The target is the host cell attachment protein from Sphingopyxis sp. Root1497, possibly a single domain of it.

Target sequence: MQLPHGAHVAVADGERFVLFRNDGDAAIINLVDAVSPEVETSNRSGASPEVRDLDERGHAAGVAALLNKRVLDNDIEKLLIVADPHTLGVMRGHYHGELEKRLIGEIAKTLTNADTAQIEQAISAA

Starting binder sequence: HLTREERRAAARLFFIILYVGMEGIQDEEEVRHLAERIRRLSEAAQRRLLRLLAEFVGEEVVENLFRAFQSGDPEEIRRALEEVRRRIRERYGQ

Predicted structure:
């Protein structure tokens, strides 16, 4: 897909979240880190399945809430979301209408361990 | 200065509190476990958590929530979480 200059890319799974911005153009994607990793939530406990499920659902919903805030504050104008299907499913339940308007696409892949070039290639191929 | 582990712990609980507030969780056991997790945070991590929450729901709501978690009373915690839910809906429309 083509990704506009300045578009944001949120990459998440059940434990991690990274936000990028395209500093390139639609033809040559160049993702730069748009958010400090201060909201990294990795390292799950070995707790019961119910606690792990709460943590994973809480993470996904919290990422959606954070993105909603950034959209409503006009910090994000165009947004691409990349996450595994389960994380996307939870996030979709929490999108604000304004986020939905600015959402240019979703990629149902786990790319939180990918380097930037791999993420750029996945976006280009989508 | 927060360590990376303290930032991660605060962020994790910040997201869980937002989720619990939005969903309206009523399970006493989950509420008690959440309160225990918050109390186990370092002082620095608790301050970070409170700052993150205050940006979403305002300082007054966060002060009430923190007091409720310290009390351990499930009913106080539920009331404080309902305030969180109401403020999120008011500001962010969900």
């Amino acid at each position: 897909m083509q990704l506009p200059h300045g578009a944001h890319v949120a990459v998440a799974d059940g434990e991690r979240f990274v936000l990028f911005r395209n500093d390139g153009d639609a033809a040559i994607i160049n993702l730069v880190d748009a958010v400090s990793p201060e909201v990294e939530t990795s390292n799950r406990s070995g707790a019961s399945p119910e606690v792990r499920d709460l943590d994973e659902r809480g993470h996904a919903a919290g990422v959606a809430a954070l993105l909603n805030k950034r959209v409503l504050d006009n910090d994000i104008e165009k947004l691409l979301i990349v996450a595994d299907p389960h994380t996307l499913g939870v996030m979709r339940g929490h999108y604000h209408g304004e986020l939905e308007k600015r959402l240019i696409g979703e990629i149902a892949k786990t790319l939180t361990n990918a380097d930037t070039a791999q993420i750029e290639q996945a976006i280009s191929a989508a | 200065h927060l360590t990376r582990e303290e930032r991660r712990a605060a962020a994790r609980l910040f997201f869980i509190i937002l989720y619990v507030g939005m969903e309206g969780i009523q399970d006493e056991e989950e509420v008690r476990h959440l309160a225990e997790r918050i109390r186990r945070l370092s002082e620095a991590a608790q301050r970070r958590l409170l700052r993150l929450l205050a940006e979403f729901v305002g300082e007054e709501v966060v002060e009430n929530l923190f007091r409720a978690f310290q009390s351990g009373d499930p009913e106080e915690i539920r009331r404080a979480l309902e305030e969180v839910r109401r403020r999120i809906r008011e500001r962010y429309g969900q």

Every structure and binding outcome described here came from computation rather than experiment.

The first design made the substitution Ala11→Tyr in the binder's first helix. Judged against the starting sequence, it conferred much better predicted binding. Both side chains rested against the target's loop residue Val39, but the larger ring may have covered it more fully. The binder's neighboring Arg12 also gained a hydrogen bond to the backbone of target Thr41 and a contact with Asn43, while binder Tyr19 lost its hydrogen bond to Arg57. Tyr11 was carried forward.

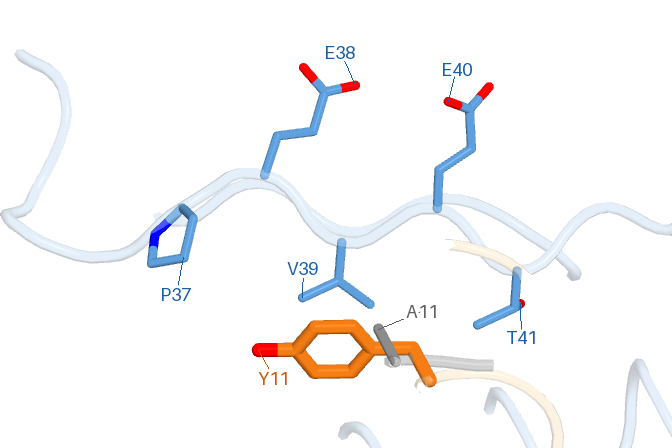
Ala11→Tyr beside target Val39, Glu40 and Thr41, with the old side chain in gray, the new one in orange and target residues in blue. Dashes in these pictures mark polar contacts in a single prediction; the text goes by what most predictions agree on, which may be fewer bonds.

The next design combined Tyr11→Gln, Phe15→Gly and Phe56→Tyr. What this did to predicted binding, relative to the best design so far, was improve it. Gln11 kept the contact with target Val39. Phe15 had lain across target Val39, Thr41, His59, Gly62 and Leu66, whereas glycine only grazed Gly58, Ala61 and Gly62. Removing the ring may have let the helices settle together, as binder Phe14 now reached Gly62. In the third helix, Tyr56 kept target Ala65 and traded Leu66 and Lys69 for a hydrogen bond to Asn68. The credit could not be divided, and all three substitutions were carried forward.

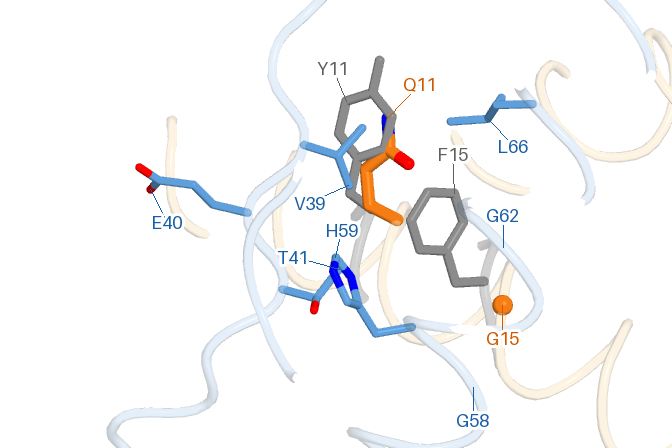
Phe15→Gly and Tyr11→Gln near target Val39, Thr41, Gly58, His59, Gly62 and Leu66.

Arg12→Ser, Gly15→Phe and Met22→Phe came next, all in the first helix. The target was predicted to associate far less readily with this variant than with the best design so far. Ser12 only brushed target Ser42, giving up arginine's hydrogen bonds to the Thr41 and Ser42 backbone. Phe22 met target His94 as methionine had. The restored Phe15 touched a broad patch around target Gly62 but cost binder Phe14 its contact there. Either the shortened side chain at 12 or the bulk at 15 could have been responsible.

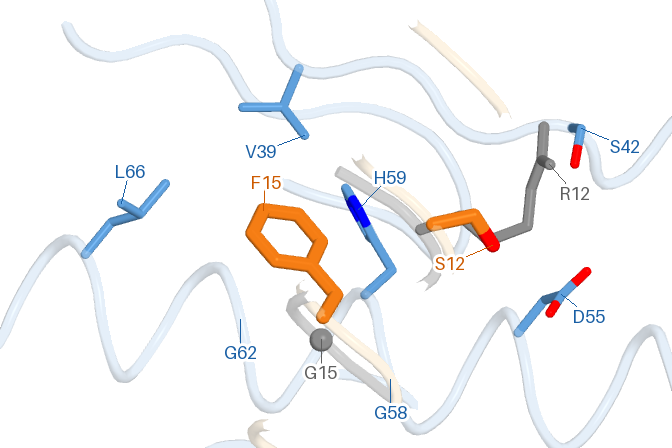
Gly15→Phe and Arg12→Ser near target Val39, Ser42, Asp55, Gly58 and Gly62.

For Ile16→Leu with Tyr92→Phe and Gln94→Asn, the predicted binding outlook was strongly negative. Leu16, in the first helix, held target Leu54 but lost Asp55. Near the binder's C-terminus, Phe92 still lay against target Leu72 and His96, though the backbone hydrogen bond to His96 disappeared, and Asn94 only skimmed Tyr95. With both ends of the interface altered, this design alone could not locate the cause.

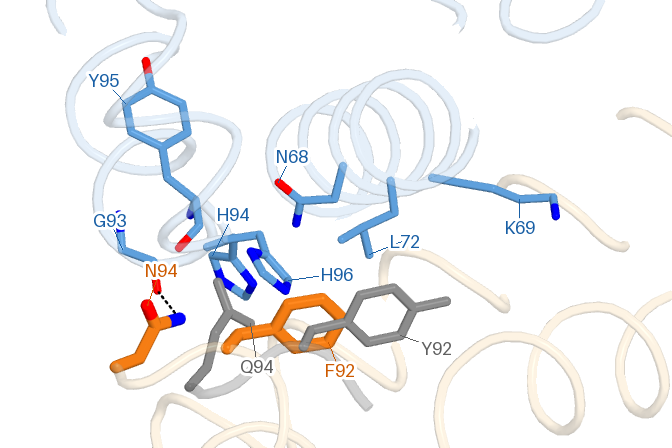
Tyr92→Phe and Gln94→Asn near target Leu72, Tyr95 and His96.

With Gly15→His introduced alone, the binder's predicted affinity fell sharply. Histidine pressed against target Gly58 and Gly62, while binder Arg12 lost its hydrogen bond to Thr41. Glycines leave a flat patch on a helix that a partner can approach closely, so the added ring probably acted as a wedge.

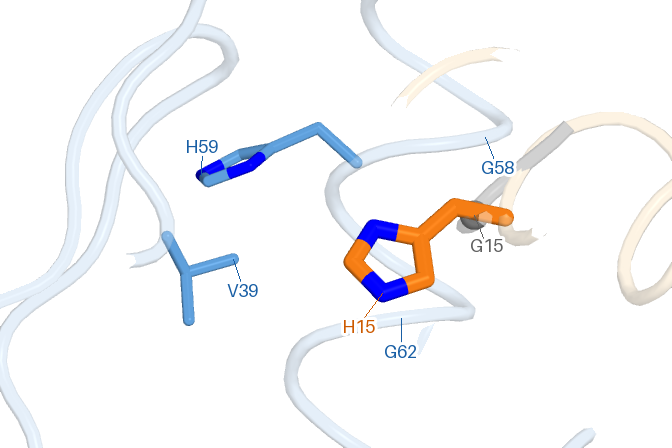
Gly15→His facing target Gly58, His59 and Gly62.

From what the model said, Ile16→Leu on its own likely diminished binding greatly. Leucine again kept target Leu54 and lost Asp55, and the binder's Gln11 contact with Val39 and Arg12 hydrogen bond to Thr41 went too. Isoleucine branches nearer the backbone than leucine, and that shape apparently seated the helix better. This substitution was enough to account for the earlier result with Phe92 and Asn94.

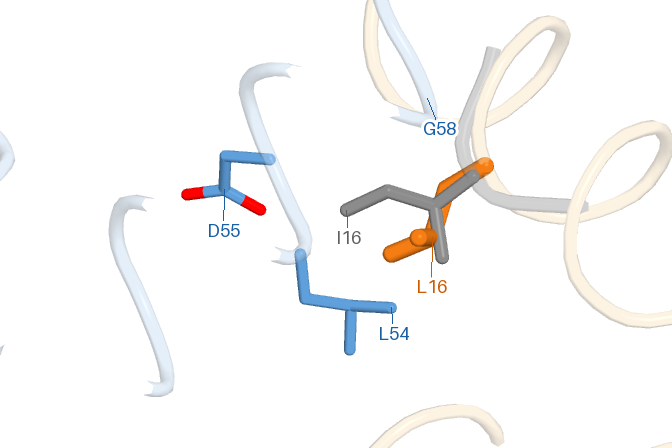
Ile16→Leu beside target Leu54, Asp55 and Gly58.

Ile16→Leu was then joined by Asn64→Arg and Phe66→Val. Judged against the best design so far, the set conferred greatly diminished predicted binding. Binder positions 64 and 66, in the fourth helix, made no lasting contact with the target before or after. Leu16 once more lost target Asp55 and was the likeliest cause.

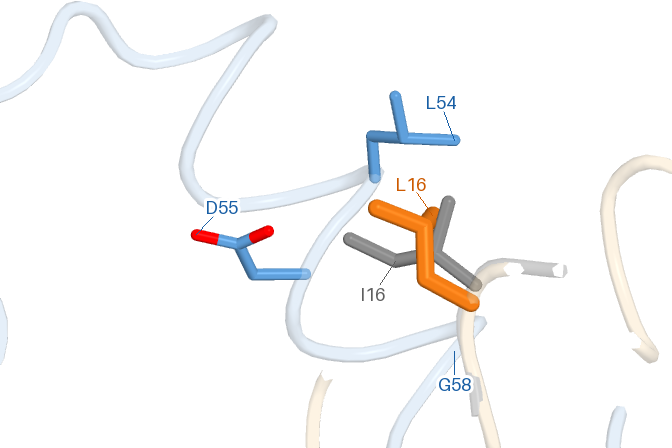
Ile16→Leu with target Leu54, Asp55 and Gly58.

What Leu18→Ile, Ile25→Leu and Tyr92→Phe together did to predicted binding was essentially nothing. Binder position 18 stayed at the fringe of the interface near target Ala65, and loop position 25 stayed out of contact. Phe92 kept target Leu72 and His96 without the backbone hydrogen bond, suggesting that neither this bond nor the tyrosine hydroxyl was essential. The substitutions were not kept.

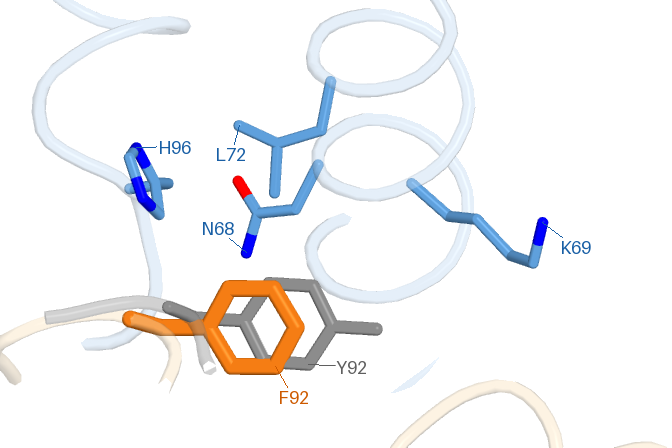
Tyr92→Phe beside target Leu72 and His96.

The following design carried Arg8→Asn, Gly15→Tyr and Tyr92→Gln. It was expected to associate with the target far less readily than the best design so far. Asn8, in the first helix, still touched target Glu40 but could not form arginine's salt bridge. Gln92 exchanged the ring's contacts with target Leu72 and His96 for a hydrogen bond to the His94 backbone. Tyr15 pushed against target Gly58, His59 and Gly62, and binder Arg12 came away from Thr41. Crowding at 15 fitted the histidine result, though the other changes may have contributed.

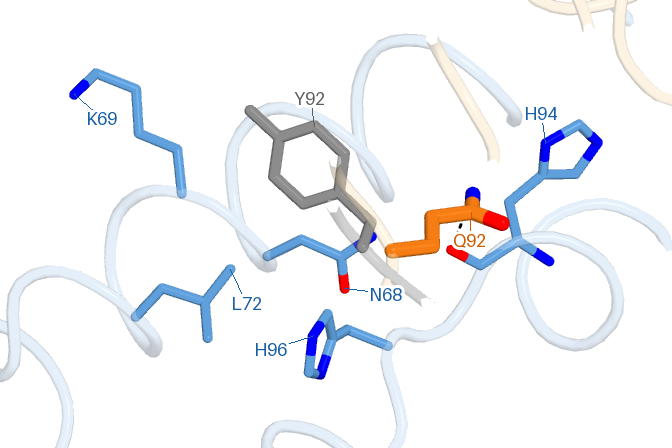
Tyr92→Gln near target Leu72, His94 and His96.

For Arg8→Glu, Arg12→Gln and Glu23→Asn, the predicted outlook was neutral. Glu8 lost the salt bridge to target Glu40, but also removed a positive charge from beside Arg44. Gln12 replaced arginine's backbone hydrogen bonds with one to target Asn43, and position 23 remained marginal, near His94. Losses and gains may have cancelled, but neither arginine appeared indispensable. The best design so far stood.

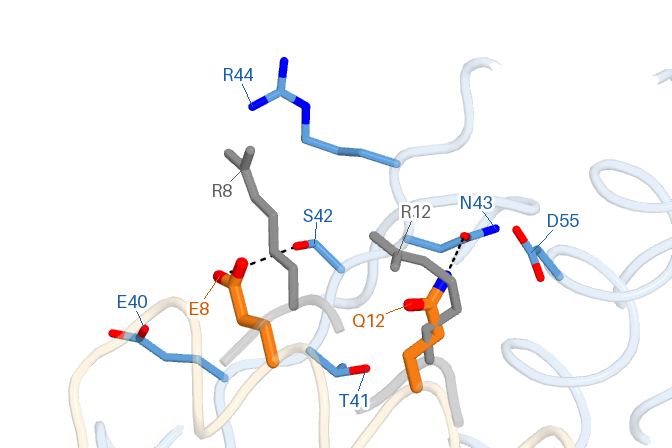
Arg12→Gln and Arg8→Glu along target Glu40, Thr41, Ser42, Asn43 and Arg44.

With Arg12→His, Leu18→Met and Arg91→Lys introduced, computed affinity dropped steeply. His12 hydrogen-bonded to target Asp55 and left the loop from Thr41 to Asn43, while binder positions 18 and 91 stayed peripheral. Since the design with glutamine had retained a bond to that loop and held steady, losing hold of it altogether was a plausible cause, though not an isolated one.

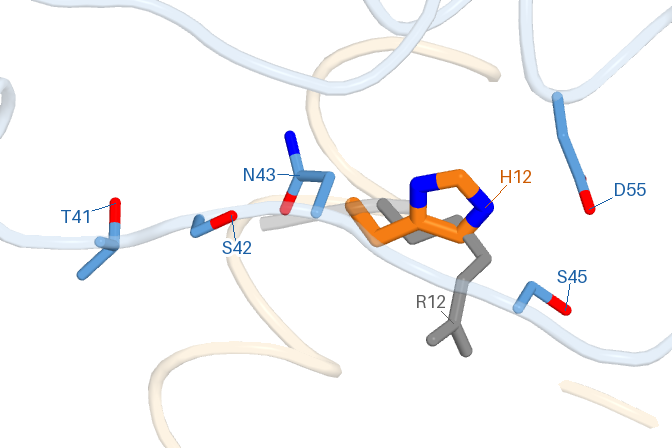
Arg12→His near target Thr41, Ser42, Asn43 and Asp55.

According to the model, Gln11→Leu likely weakened binding. Leucine touched target Val39 just as glutamine had, while binder Arg12 lost Asn43. The contacts explained little, but a polar tip, which tyrosine and glutamine share, may have suited this loop better than a purely nonpolar side chain.

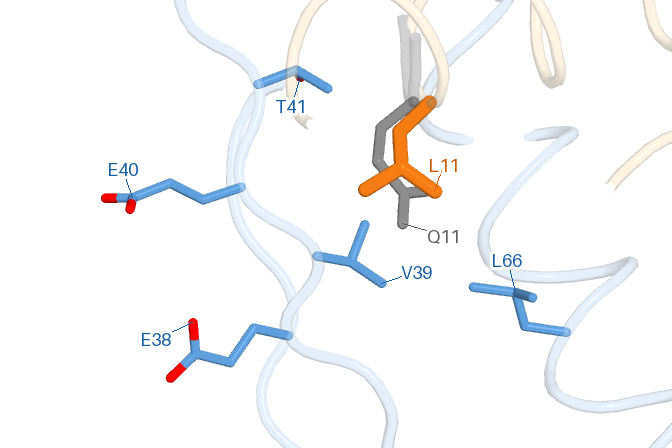
Gln11→Leu beside target Glu38, Val39 and Glu40.

Judged against the best design so far, Leu65→Ile conferred no real change in predicted binding. Neither side chain at this fourth-helix position engaged the target, and the loss of binder Phe14's contact with Gly62 had no evident cost. The substitution was not kept.

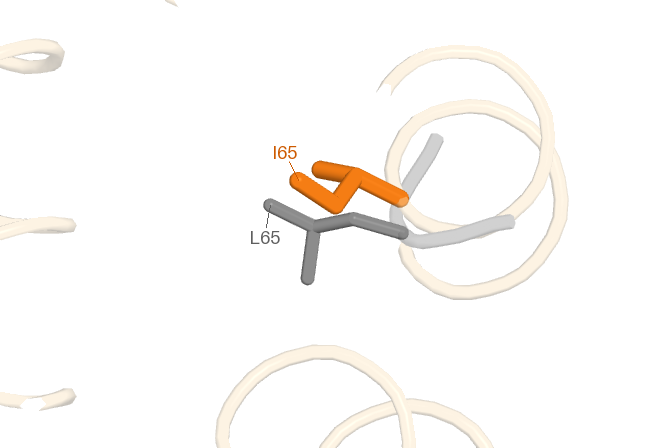
Leu65→Ile, with no target residue close enough to be drawn.

What Gln94→Asn did by itself to modelled binding was next to nothing, and it too was set aside. The binder's terminal residue went from no stable contact to light brushes with target Gly93 and Tyr95 through Gly97. Binder Tyr92 lost its backbone hydrogen bond to His96, again suggesting that this bond mattered little.

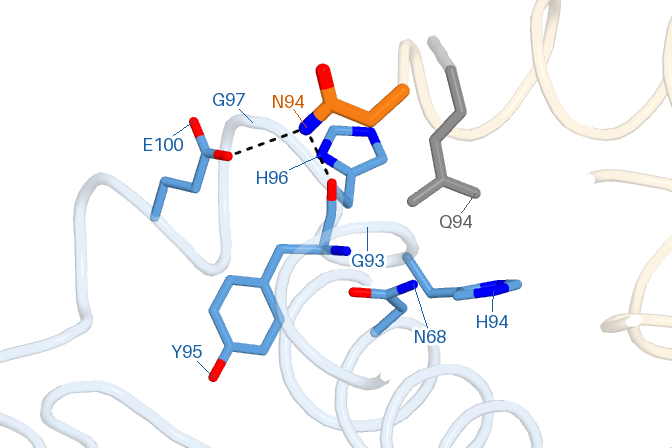
Gln94→Asn near target Gly93, Tyr95, His96 and Gly97.

The Arg37→Tyr variant was predicted to associate less readily than the best design so far. From the binder's second helix, arginine had formed a salt bridge with target Asp55. Tyrosine leaned on target Arg44 instead, and binder Ile16 also lost Asp55. A neutral ring apparently could not replace the charge pairing.

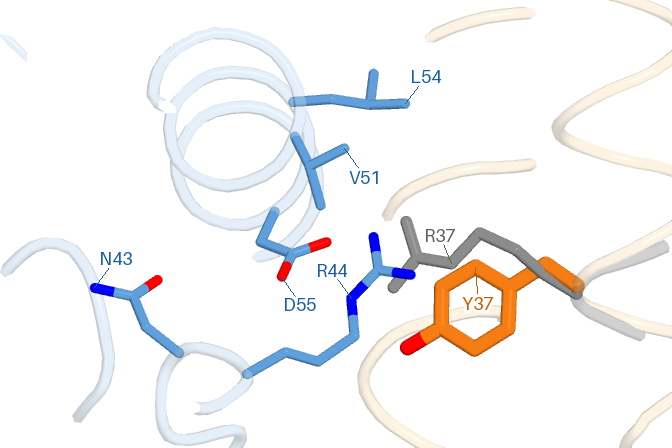
Arg37→Tyr near target Arg44 and Asp55.

For Gly15→Ser, the computed outlook was strongly negative. Serine met target Gly58, while binder Phe14 lost Gly62 and binder Arg12 lost Asn43. Even this small side chain seemed to be too much where the helices approached each other.

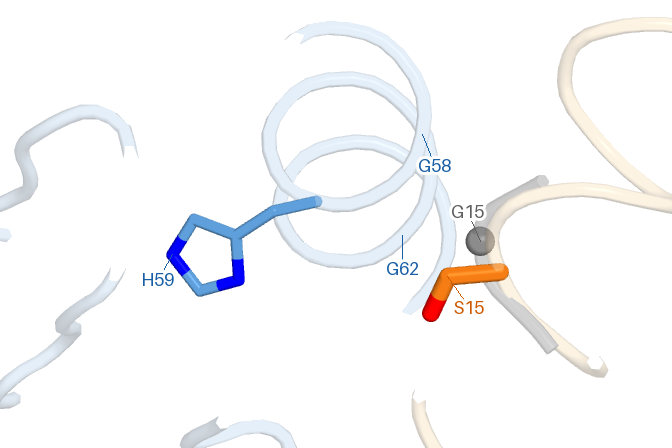
Gly15→Ser facing target Gly58, His59 and Gly62.

With Phe14→His, Leu18→Ile and Tyr19→Met introduced, predicted affinity fell a long way. His14 gave up phenylalanine's contacts with target Gly62 and Ala65, although Ile18 now rested on Ala65. Met19 kept target Arg57 and Ala61 but exchanged Leu54 and Val90 for Gly58 and His94. Because Ile18 had appeared in a neutral design, the loss of one or both large nonpolar rings was the likelier explanation.

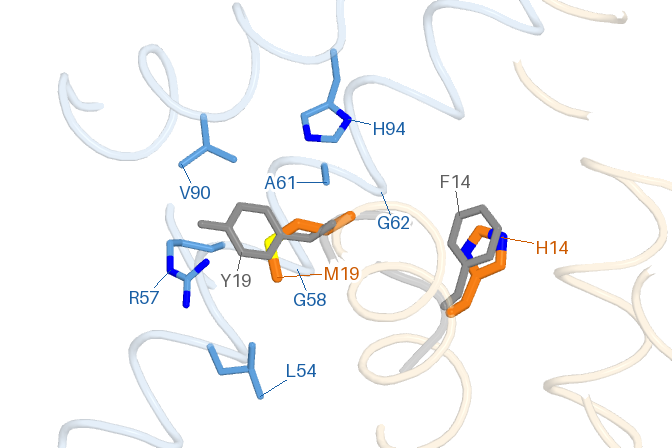
Tyr19→Met and Phe14→His near target Leu54, Arg57, Ala61, Gly62 and Val90.

The best design overall was the second, which differed from the start by Ala11→Gln, Phe15→Gly and Phe56→Tyr. It was predicted to bind far better than the starting sequence, with a confidently modelled interface.

Final binder sequence: HLTREERRAAQRLFGIILYVGMEGIQDEEEVRHLAERIRRLSEAAQRRLLRLLAEYVGEEVVENLFRAFQSGDPEEIRRALEEVRRRIRERYGQ

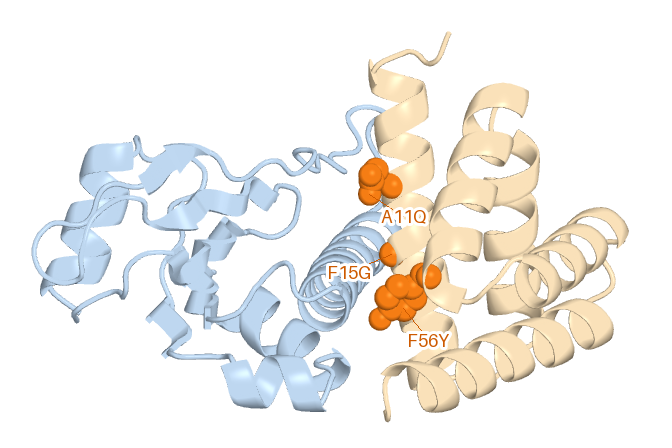
The whole final complex, with the target in pale blue, the binder in pale orange and the side chains that differ from the start as orange spheres.

The predictions favored a binder whose first helix lay close against the target's Gly58 and Gly62. The clearest preferences were glycine at binder position 15, where even serine was costly, and isoleucine rather than leucine at 16, against target Leu54 and Asp55. Arg37 was favored as the charged partner of Asp55. Toward the target's Val39 to Asn43 loop, sizeable side chains with polar ends did best: glutamine or tyrosine at 11 and, less certainly, arginine or glutamine at 12. Aromatic residues at binder positions 14, 19, 56 and 92 covered nonpolar surface around target Ala65, Ala61, Val90 and Leu72, though none was tested alone. Conservative changes at 65 and 94 offered nothing. The changes to avoid were any side chain at 15, leucine at 11 or 16, and loss of the salt bridge from 37, since extra contacts did not make up for a poorer predicted fit.